The target was Cx9C motif-containing protein 4, from Sauria.

Its sequence was: MSFSLNMSQKDPCQKQACEIQKCLQANNYMESKCEAVLREMRKCCARYPEGRSICCSGFEKEEREKRKAASEGIPPPPQ

The starting minibinder was: SREAALIEELISLLMRMLNGDASVAGRAIEVAKQLIEIDPGNEVYRTAAEMVKKASSPDSRDTSVTKWILIGYIIEKLQEALEAL

Predicted complex (target, then binder):
């Protein structure tokens, strides 16, 4: 049980991803109405480094692009 | 089983989409449809088809990371469904 609490077979941010899916379905996939759950997902992904959550791949991909640009002196893309 | 093989293929196709291969989206939708035909009440299979269609949509305003989050979510649910077989 104790080492199963790590849920190495489960995405540690799956609950937050589930909440995002629920919110988008309820709001006709309007992300602007789901900013709170997206913020919670970003918090969860920050707690679990790359490789622990496949659901976080999009945030990690975006963050890597930002860090790569910064380390190479490339201006960050506008929001 | 055919259902298990289809789940494994769908997972593989979704992983390829996460790695930047959008060309497999059509096949992923077809595999999801076949899974829905096998188990029409399965919410995971229906959600998978919906998410792939959303992720493959050419929308100039859809640059959101949420499509990749949802694809990852569906991969995890499909792995759970496969283990339940």
């Amino acid at each position: 049980m104790s080492f199963s609490l790590n849920m190495s077979q489960k995405d540690p941010c799956q609950k937050q991803a589930c909440e995002i899916q629920k919110c988008l379905q309820a709001n006709n996939y309007m992300e602007s109405k789901c900013e709170a759950v997206l913020r919670e997902m970003r918090k969860c992904c920050a707690r679990y480094p790359e490789g622990r959550s496949i659901c976080c791949s999009g945030f990690e991909k975006e963050e890597r692009e930002k860090r790569k640009a910064a380390s190479e002196g490339i201006p960050p893309p506008p929001q | 089983s055919r259902e298990a093989a289809l789940i494994e293929e769908l997972i593989s196709l979704l992983m390829r989409m996460l790695n930047g291969d959008a060309s497999v989206a059509g096949r992923a939708i077809e595999v999801a449809k076949q899974l829905i035909e096998i188990d029409p009440g399965n919410e995971v299979y229906r959600t998978a088809a919906e998410m792939v269609k959303k992720a493959s949509s050419p929308d100039s305003r859809d640059t959101s990371v949420t499509k990749w989050i949802l694809i990852g979510y569906i991969i995890e649910k499909l792995q759970e469904a496969l283990e339940a077989l």

Every structure and every effect on binding described here came from computed models of the complex, and none was measured.

The first mutant carried E76R, and in silico its affinity was on par with that of the starting design. Glu76, on the binder's fourth helix, lay against the target's Ile54 and Asp11, which put two negative charges close together. Arginine kept both neighbours, reached the target's Gln14 and hydrogen-bonded to the backbone of its Ser8. Relieving the repulsion was apparently not enough, and the starting design remained the current lead.

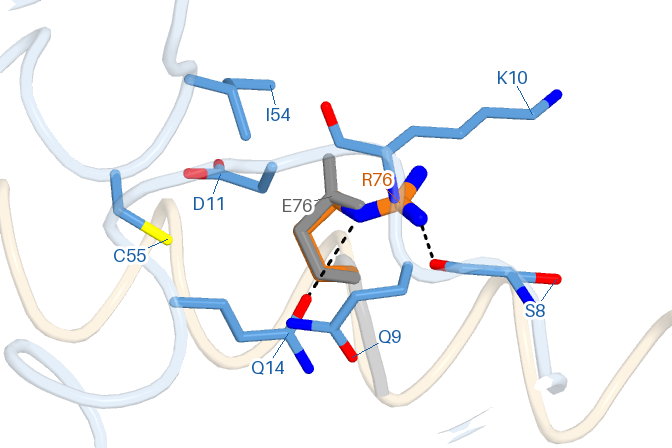
E76R is shown with the old side chain in gray, the new one in orange and target residues, including Ser8, Asp11, Gln14 and Ile54, in blue. Only one of the repeated predictions is pictured each time, with dashes for its possible hydrogen bonds; the text goes by what most predictions agree on, which may be fewer bonds.

With E80N, one turn further along that helix, the binder was predicted to hold the target just as strongly. Glu80 had made a hydrogen bond to the target's Gln14, which the shorter asparagine only grazed. That bond seemed to be worth little here, and the substitution was set aside.

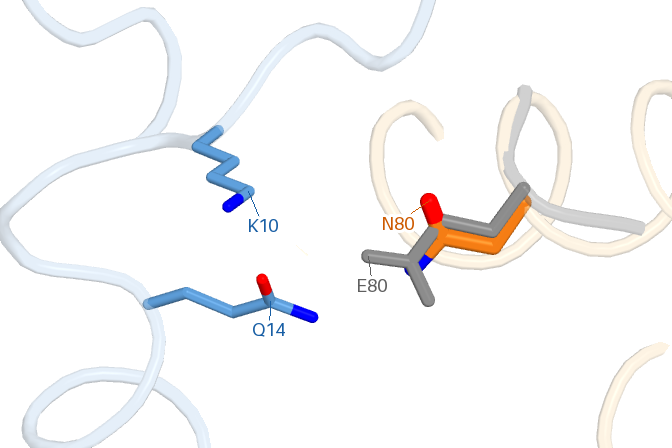
E80N is shown beside the target's Lys10 and Gln14.

Next came E76L together with K77E, and modelled binding was essentially unaffected. Leu76 rested against the target's Asp11, Gln14, Ile54 and Cys55, while Glu77 hydrogen-bonded to Gln14, which Lys77 had hardly reached. Elsewhere, the binder's Ser64 lost its bond to the target's Glu31. Gains and losses may have cancelled, and neither substitution was kept.

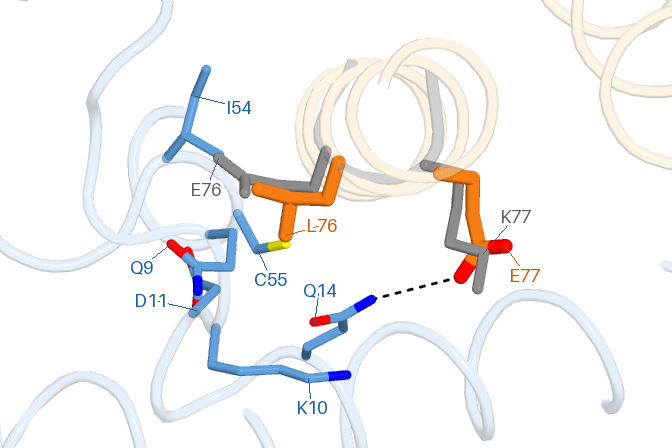
E76L and K77E are shown near the target's Asp11, Gln14, Ile54 and Cys55.

The pair T47D and I74F appeared to leave predicted affinity higher. On the third helix, Thr47 had only brushed the target's Gln21, whereas aspartate accepted a hydrogen bond from its Gln25. On the fourth, Ile74 had no lasting partner, and the larger phenylalanine reached Gln21. Either new contact could have outweighed the one lost between the binder's Met51 and the target's Tyr29, so the credit went to the pair. This mutant became the current lead.

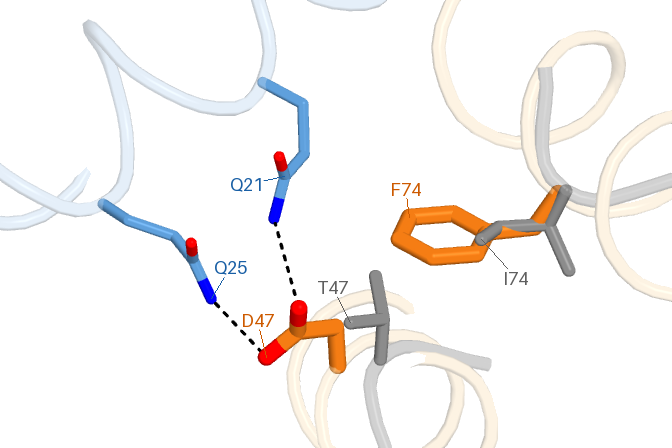
T47D and I74F are shown with the target's Gln21 and Gln25.

For the mutant combining D47R and Y73I, computed affinity fell far below that of the current lead. Arg47 still touched the target's Gln25, but without the hydrogen bond. Tyr73, on the binder's fourth helix, had spread its ring across the target's Gln14, Ala17, Cys18 and Gln21, and isoleucine retained only Ala17. The binder's Met15 and Leu18 also let go of the target's Ile54. This mutant alone could not divide the blame, and both substitutions were dropped.

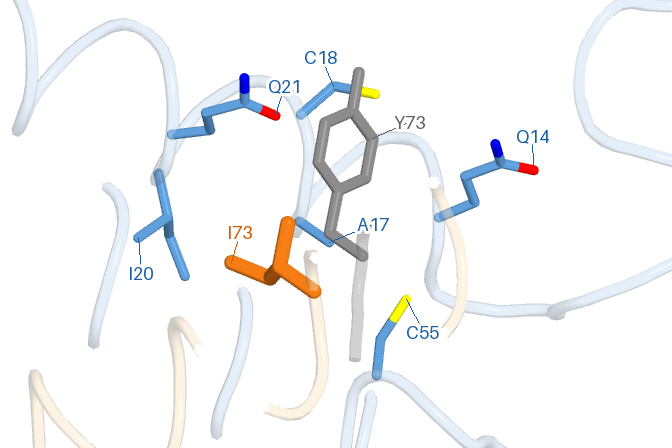
Y73I is shown among the target's Gln14, Ala17, Cys18 and Gln21.

Given K77Y, the binder was expected to bind less strongly. Lysine and tyrosine alike made only glancing contact with the target's Gln14, so the position itself explained little. Nearby, however, a salt bridge that the current lead made from its Glu80 to the target's Lys10 disappeared, which may have been the cost. Lys77 stayed.

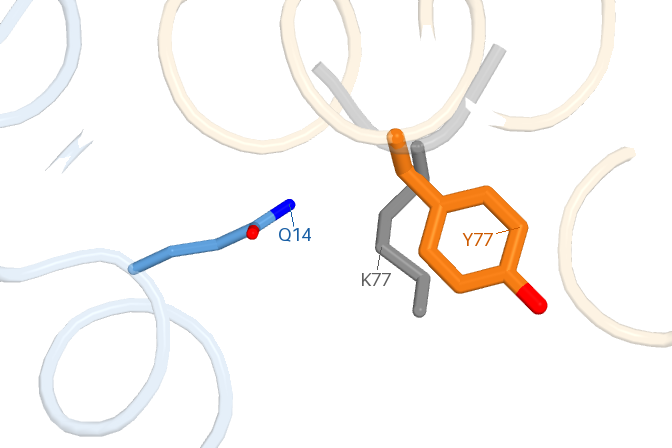
K77Y is shown next to the target's Gln14.

The next mutant, L18P, altered the first helix, and predicted binding was diminished. Leu18 had leaned on the target's Ile54 and Ser57 and made a backbone hydrogen bond to its Lys61. Proline held none of these, and the binder's Met15 and Glu76 lost Ile54 as well. Because proline lacks the amide hydrogen that a helix uses, it plausibly distorted the backbone besides removing a hydrophobic contact. Leucine was retained.

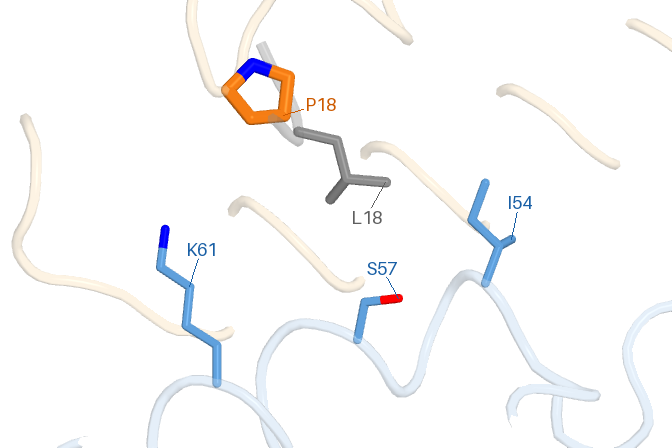
L18P is shown with the target's Ile54, Ser57 and Lys61.

F74Y seemed, in the models, to leave affinity lower. Tyrosine kept the ring against the target's Gln21 and even added a hydrogen bond to it. But the binder's Asp47 and Glu50 both lost their bonds to the target's Gln25, and Glu50 came away from its Tyr29. Accommodating the hydroxyl may have shifted the third helix off its partners, and the current lead kept Phe74.

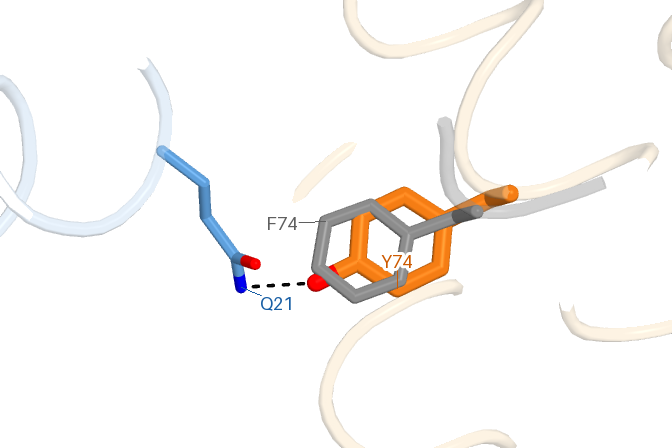
F74Y is shown against the target's Gln21.

In silico, the E76N mutant's affinity improved over the current lead. Asparagine gave up glutamate's contact with the target's Ile54, but hydrogen-bonded to both Asp11 and Gln14 and nestled against the latter. Arginine and leucine had also removed the negative charge without evident benefit, so the advantage probably lay in a compact amide, able to donate and accept hydrogen bonds, bridging these two target residues. E76N was carried forward.

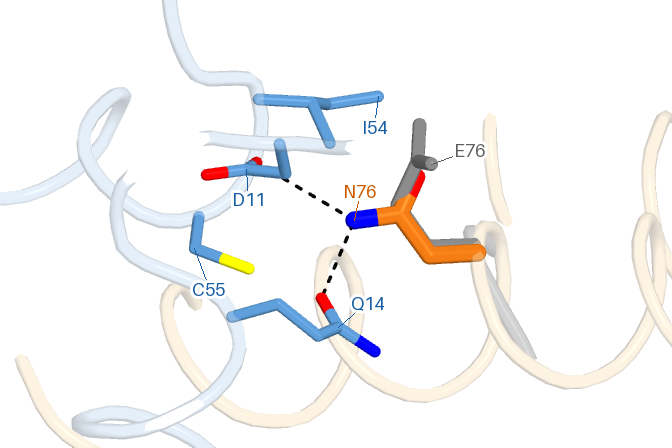
E76N is shown among the target's Asp11, Gln14, Ile54 and Cys55.

When that position was changed again, by N76S, the binder was predicted to bind less strongly. Serine preserved the hydrogen bond to the target's Gln14, but lost the snug fit against it and the bond to Asp11. A short hydroxyl side chain apparently could not serve both partners, which supported the bridging explanation. Asn76 remained.

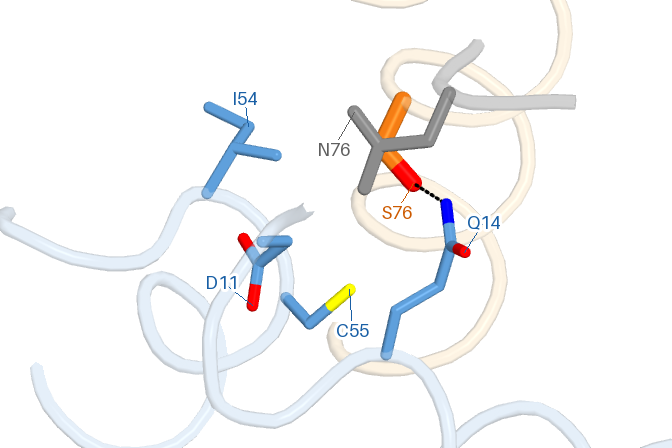
N76S is shown with the target's Asp11, Gln14, Ile54 and Cys55.

Then came V44T, on the third helix, and computed binding was about the same. Threonine resembles valine in shape, with a hydroxyl replacing one methyl group. Neither residue made sustained contact with the target, and the current lead stood.

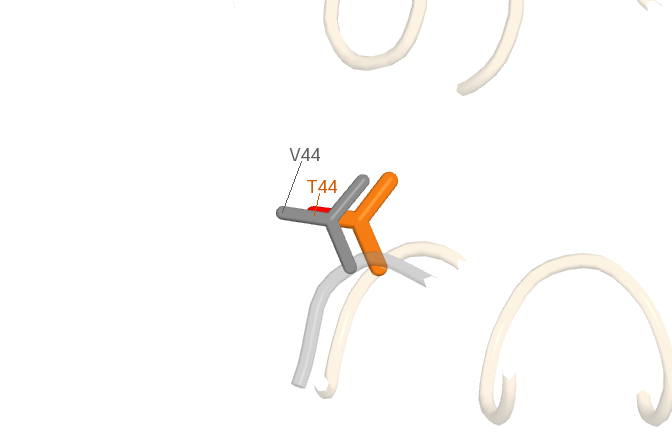
V44T is shown with no target residue near enough to draw.

Y73I, this time alone, appeared to leave predicted affinity far lower. Once more isoleucine reached only the target's Ala17, giving up Gln14, Cys18 and Gln21, along with a backbone hydrogen bond to Gln14. The binder's Ile69 also lost touch with Ala17. A short, branched side chain seemingly could not replace the broad aromatic face, and this substitution may well have accounted for much of the earlier double mutant's decline. Tyr73 was kept.

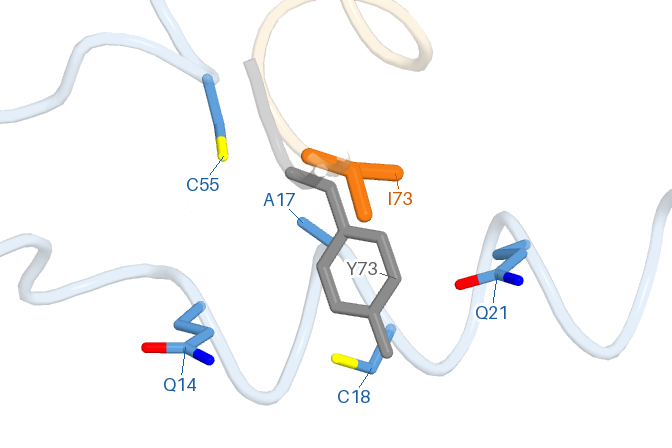
Y73I is shown facing the target's Gln14, Ala17, Cys18 and Gln21.

The D62L mutant's computed affinity rose above that of the current lead. Asp62, in the loop before the binder's fourth helix, had no stable partner, whereas leucine settled onto the target's Leu24 and Tyr29. Next door, the binder's Thr63 engaged the target's Glu31 through backbone and side-chain hydrogen bonds, replacing the bond from Ser64. Covering that hydrophobic patch probably helped both directly and by reseating the loop. This mutant became the current lead.

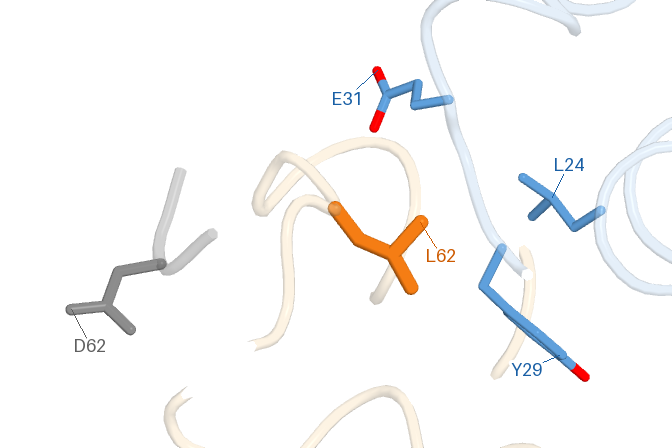
D62L is shown near the target's Leu24, Tyr29 and Glu31, with the old binder superimposed on the new pose.

With E50Q, on the third helix, the binder was expected to bind just as strongly. Like glutamate, glutamine hydrogen-bonded to the target's Gln25 and lay along its Tyr29. The negative charge therefore seemed dispensable, but removing it brought no advantage, and Glu50 stayed.

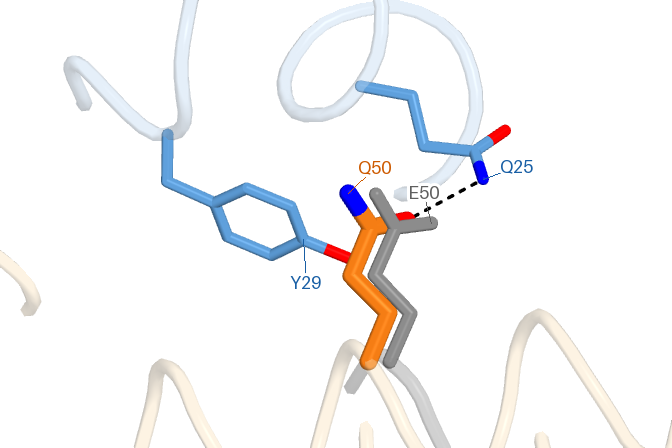
E50Q is shown beside the target's Gln25 and Tyr29.

The next substitution was W68S, on the fourth helix, and modelled binding was enhanced. Trp68 had pressed against the target's Gly58 and Lys61, while serine merely skimmed Cys55, Ser57 and Gly58. The contacts did not explain the gain. Perhaps the bulky indole had been an awkward fit where the two helices approached each other. W68S joined the current lead.

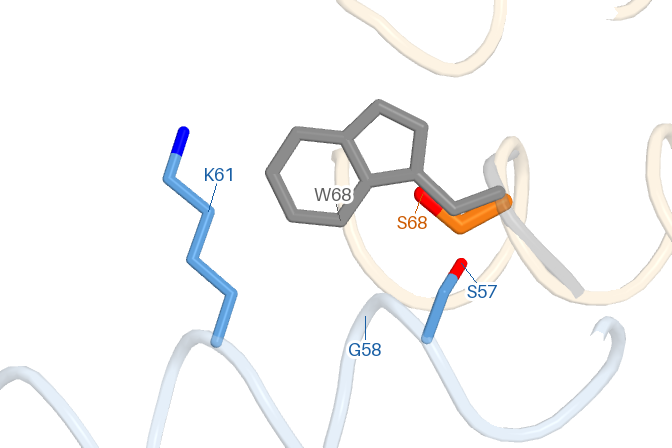
W68S is shown opposite the target's Ser57, Gly58 and Lys61.

On this background, K77Y seemed to leave predicted affinity where it was. Again, both side chains scarcely met the target's Gln14. This time no salt bridge from the binder's Glu80 was lost, which might explain why the earlier penalty did not recur. Tyrosine had helped in neither setting and was not adopted.

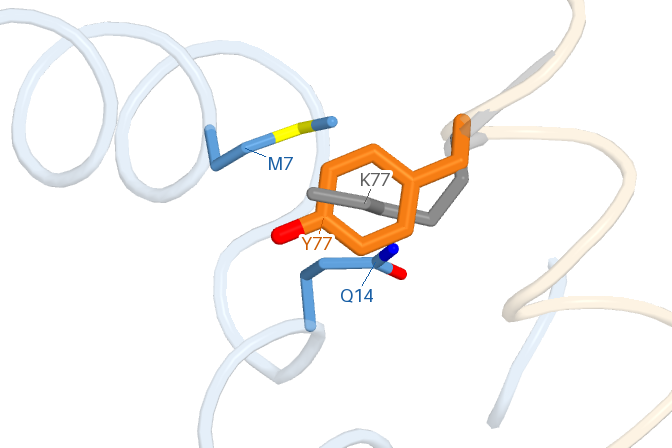
K77Y is shown with the target's Met7 and Gln14.

In silico, the E50N mutant's affinity matched that of the current lead. The shorter asparagine lost the hydrogen bond to the target's Gln25 and most of the contact with its Tyr29. Taken with the glutamine result, this suggested that position 50 contributed little by itself in these designs. Glutamate was left in place.

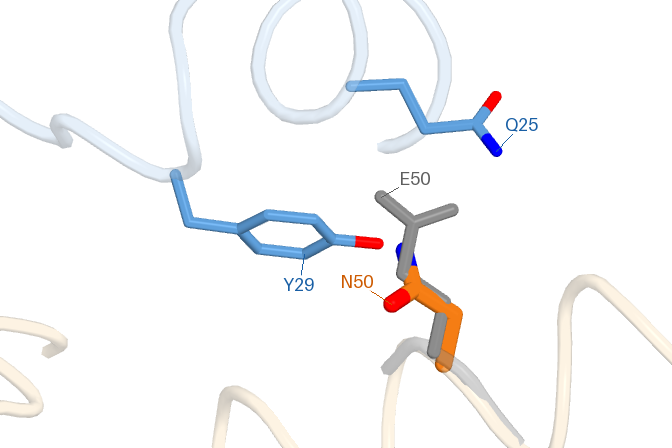
E50N is shown near the target's Gln25 and Tyr29.

Carrying E83A, the binder was predicted to hold the target about as tightly as before. This position lay near the end of the fourth helix, where neither glutamate nor alanine engaged the target in any lasting way. The current lead was unchanged.

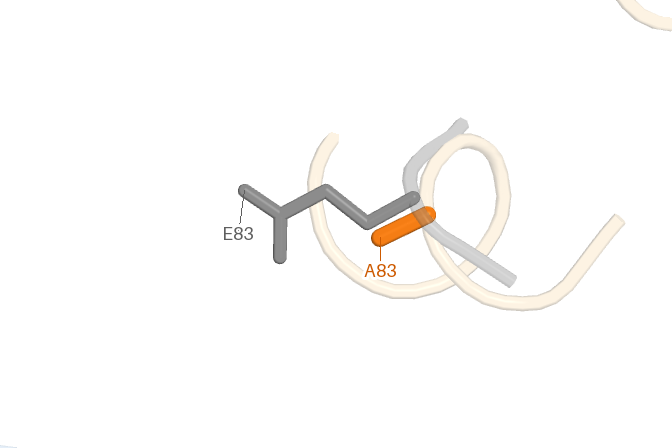
E83A is shown without target residues, as none lay close enough.

With T66N, early in the fourth helix, computed binding was also unaffected. Asparagine reproduced threonine's hydrogen bond to the target's Glu31 and its contacts with Glu31 and Leu38. Either small polar residue apparently sufficed, and Thr66 was retained.

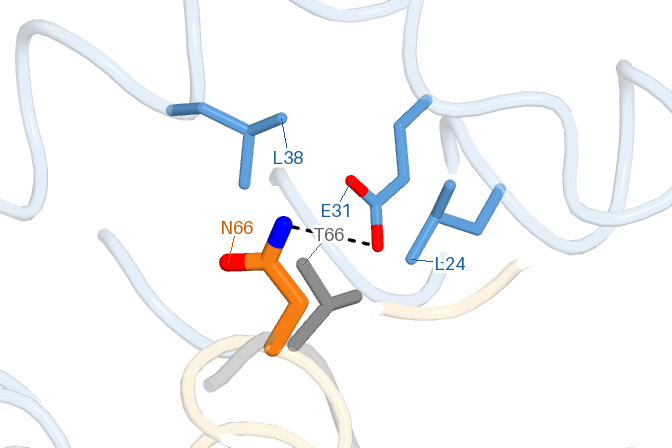
T66N is shown among the target's Leu24, Glu31 and Leu38.

The best design overall thus combined T47D, D62L, W68S, I74F and E76N. Its interface was modelled with confidence, and its predicted binding was far better than that of the starting design.

Its sequence was: SREAALIEELISLLMRMLNGDASVAGRAIEVAKQLIEIDPGNEVYRDAAEMVKKASSPDSRLTSVTKSILIGYFINKLQEALEAL

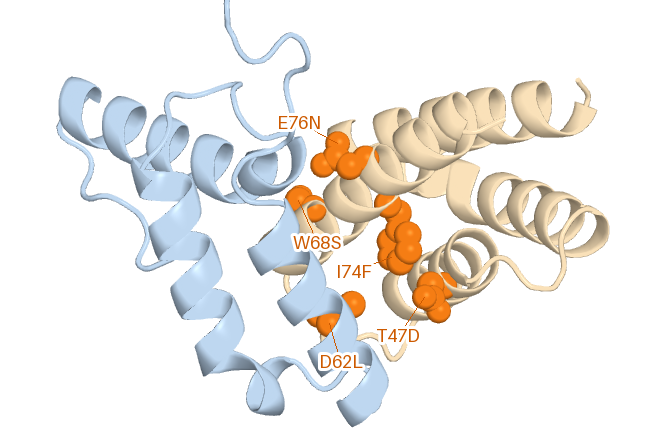
The whole final complex is shown with the target in pale blue, the binder in pale orange and the side chains that differ from the start as orange spheres.

What, then, did the predictions favor against this target? At the centre they favored a hydrophobic face on the binder's fourth helix, with the broad ring of Tyr73 across the target's Gln14, Ala17, Cys18 and Gln21. Beside it, the binder's Val65, Ile69 and Leu70, which were never varied, covered a surface including the target's Ile20, Leu24, Met41 and Phe59. At the flanks, they favored leucine at binder position 18 for the target's Ile54, and at 62 for its Leu24 and Tyr29. They preferred asparagine at 76, bridging the target's Asp11 and Gln14, and a small serine over tryptophan at 68. The binder's Asp47 and Phe74 were favored as a pair, facing the target's Gln25 and Gln21.

The substitutions tried at binder positions 44, 50, 66, 80 and 83 made little predicted difference. The changes to avoid were proline at 18, tyrosine at 74, serine in place of Asn76, tyrosine at 77 in at least one background and, above all, trading the ring of Tyr73 for a smaller side chain such as isoleucine.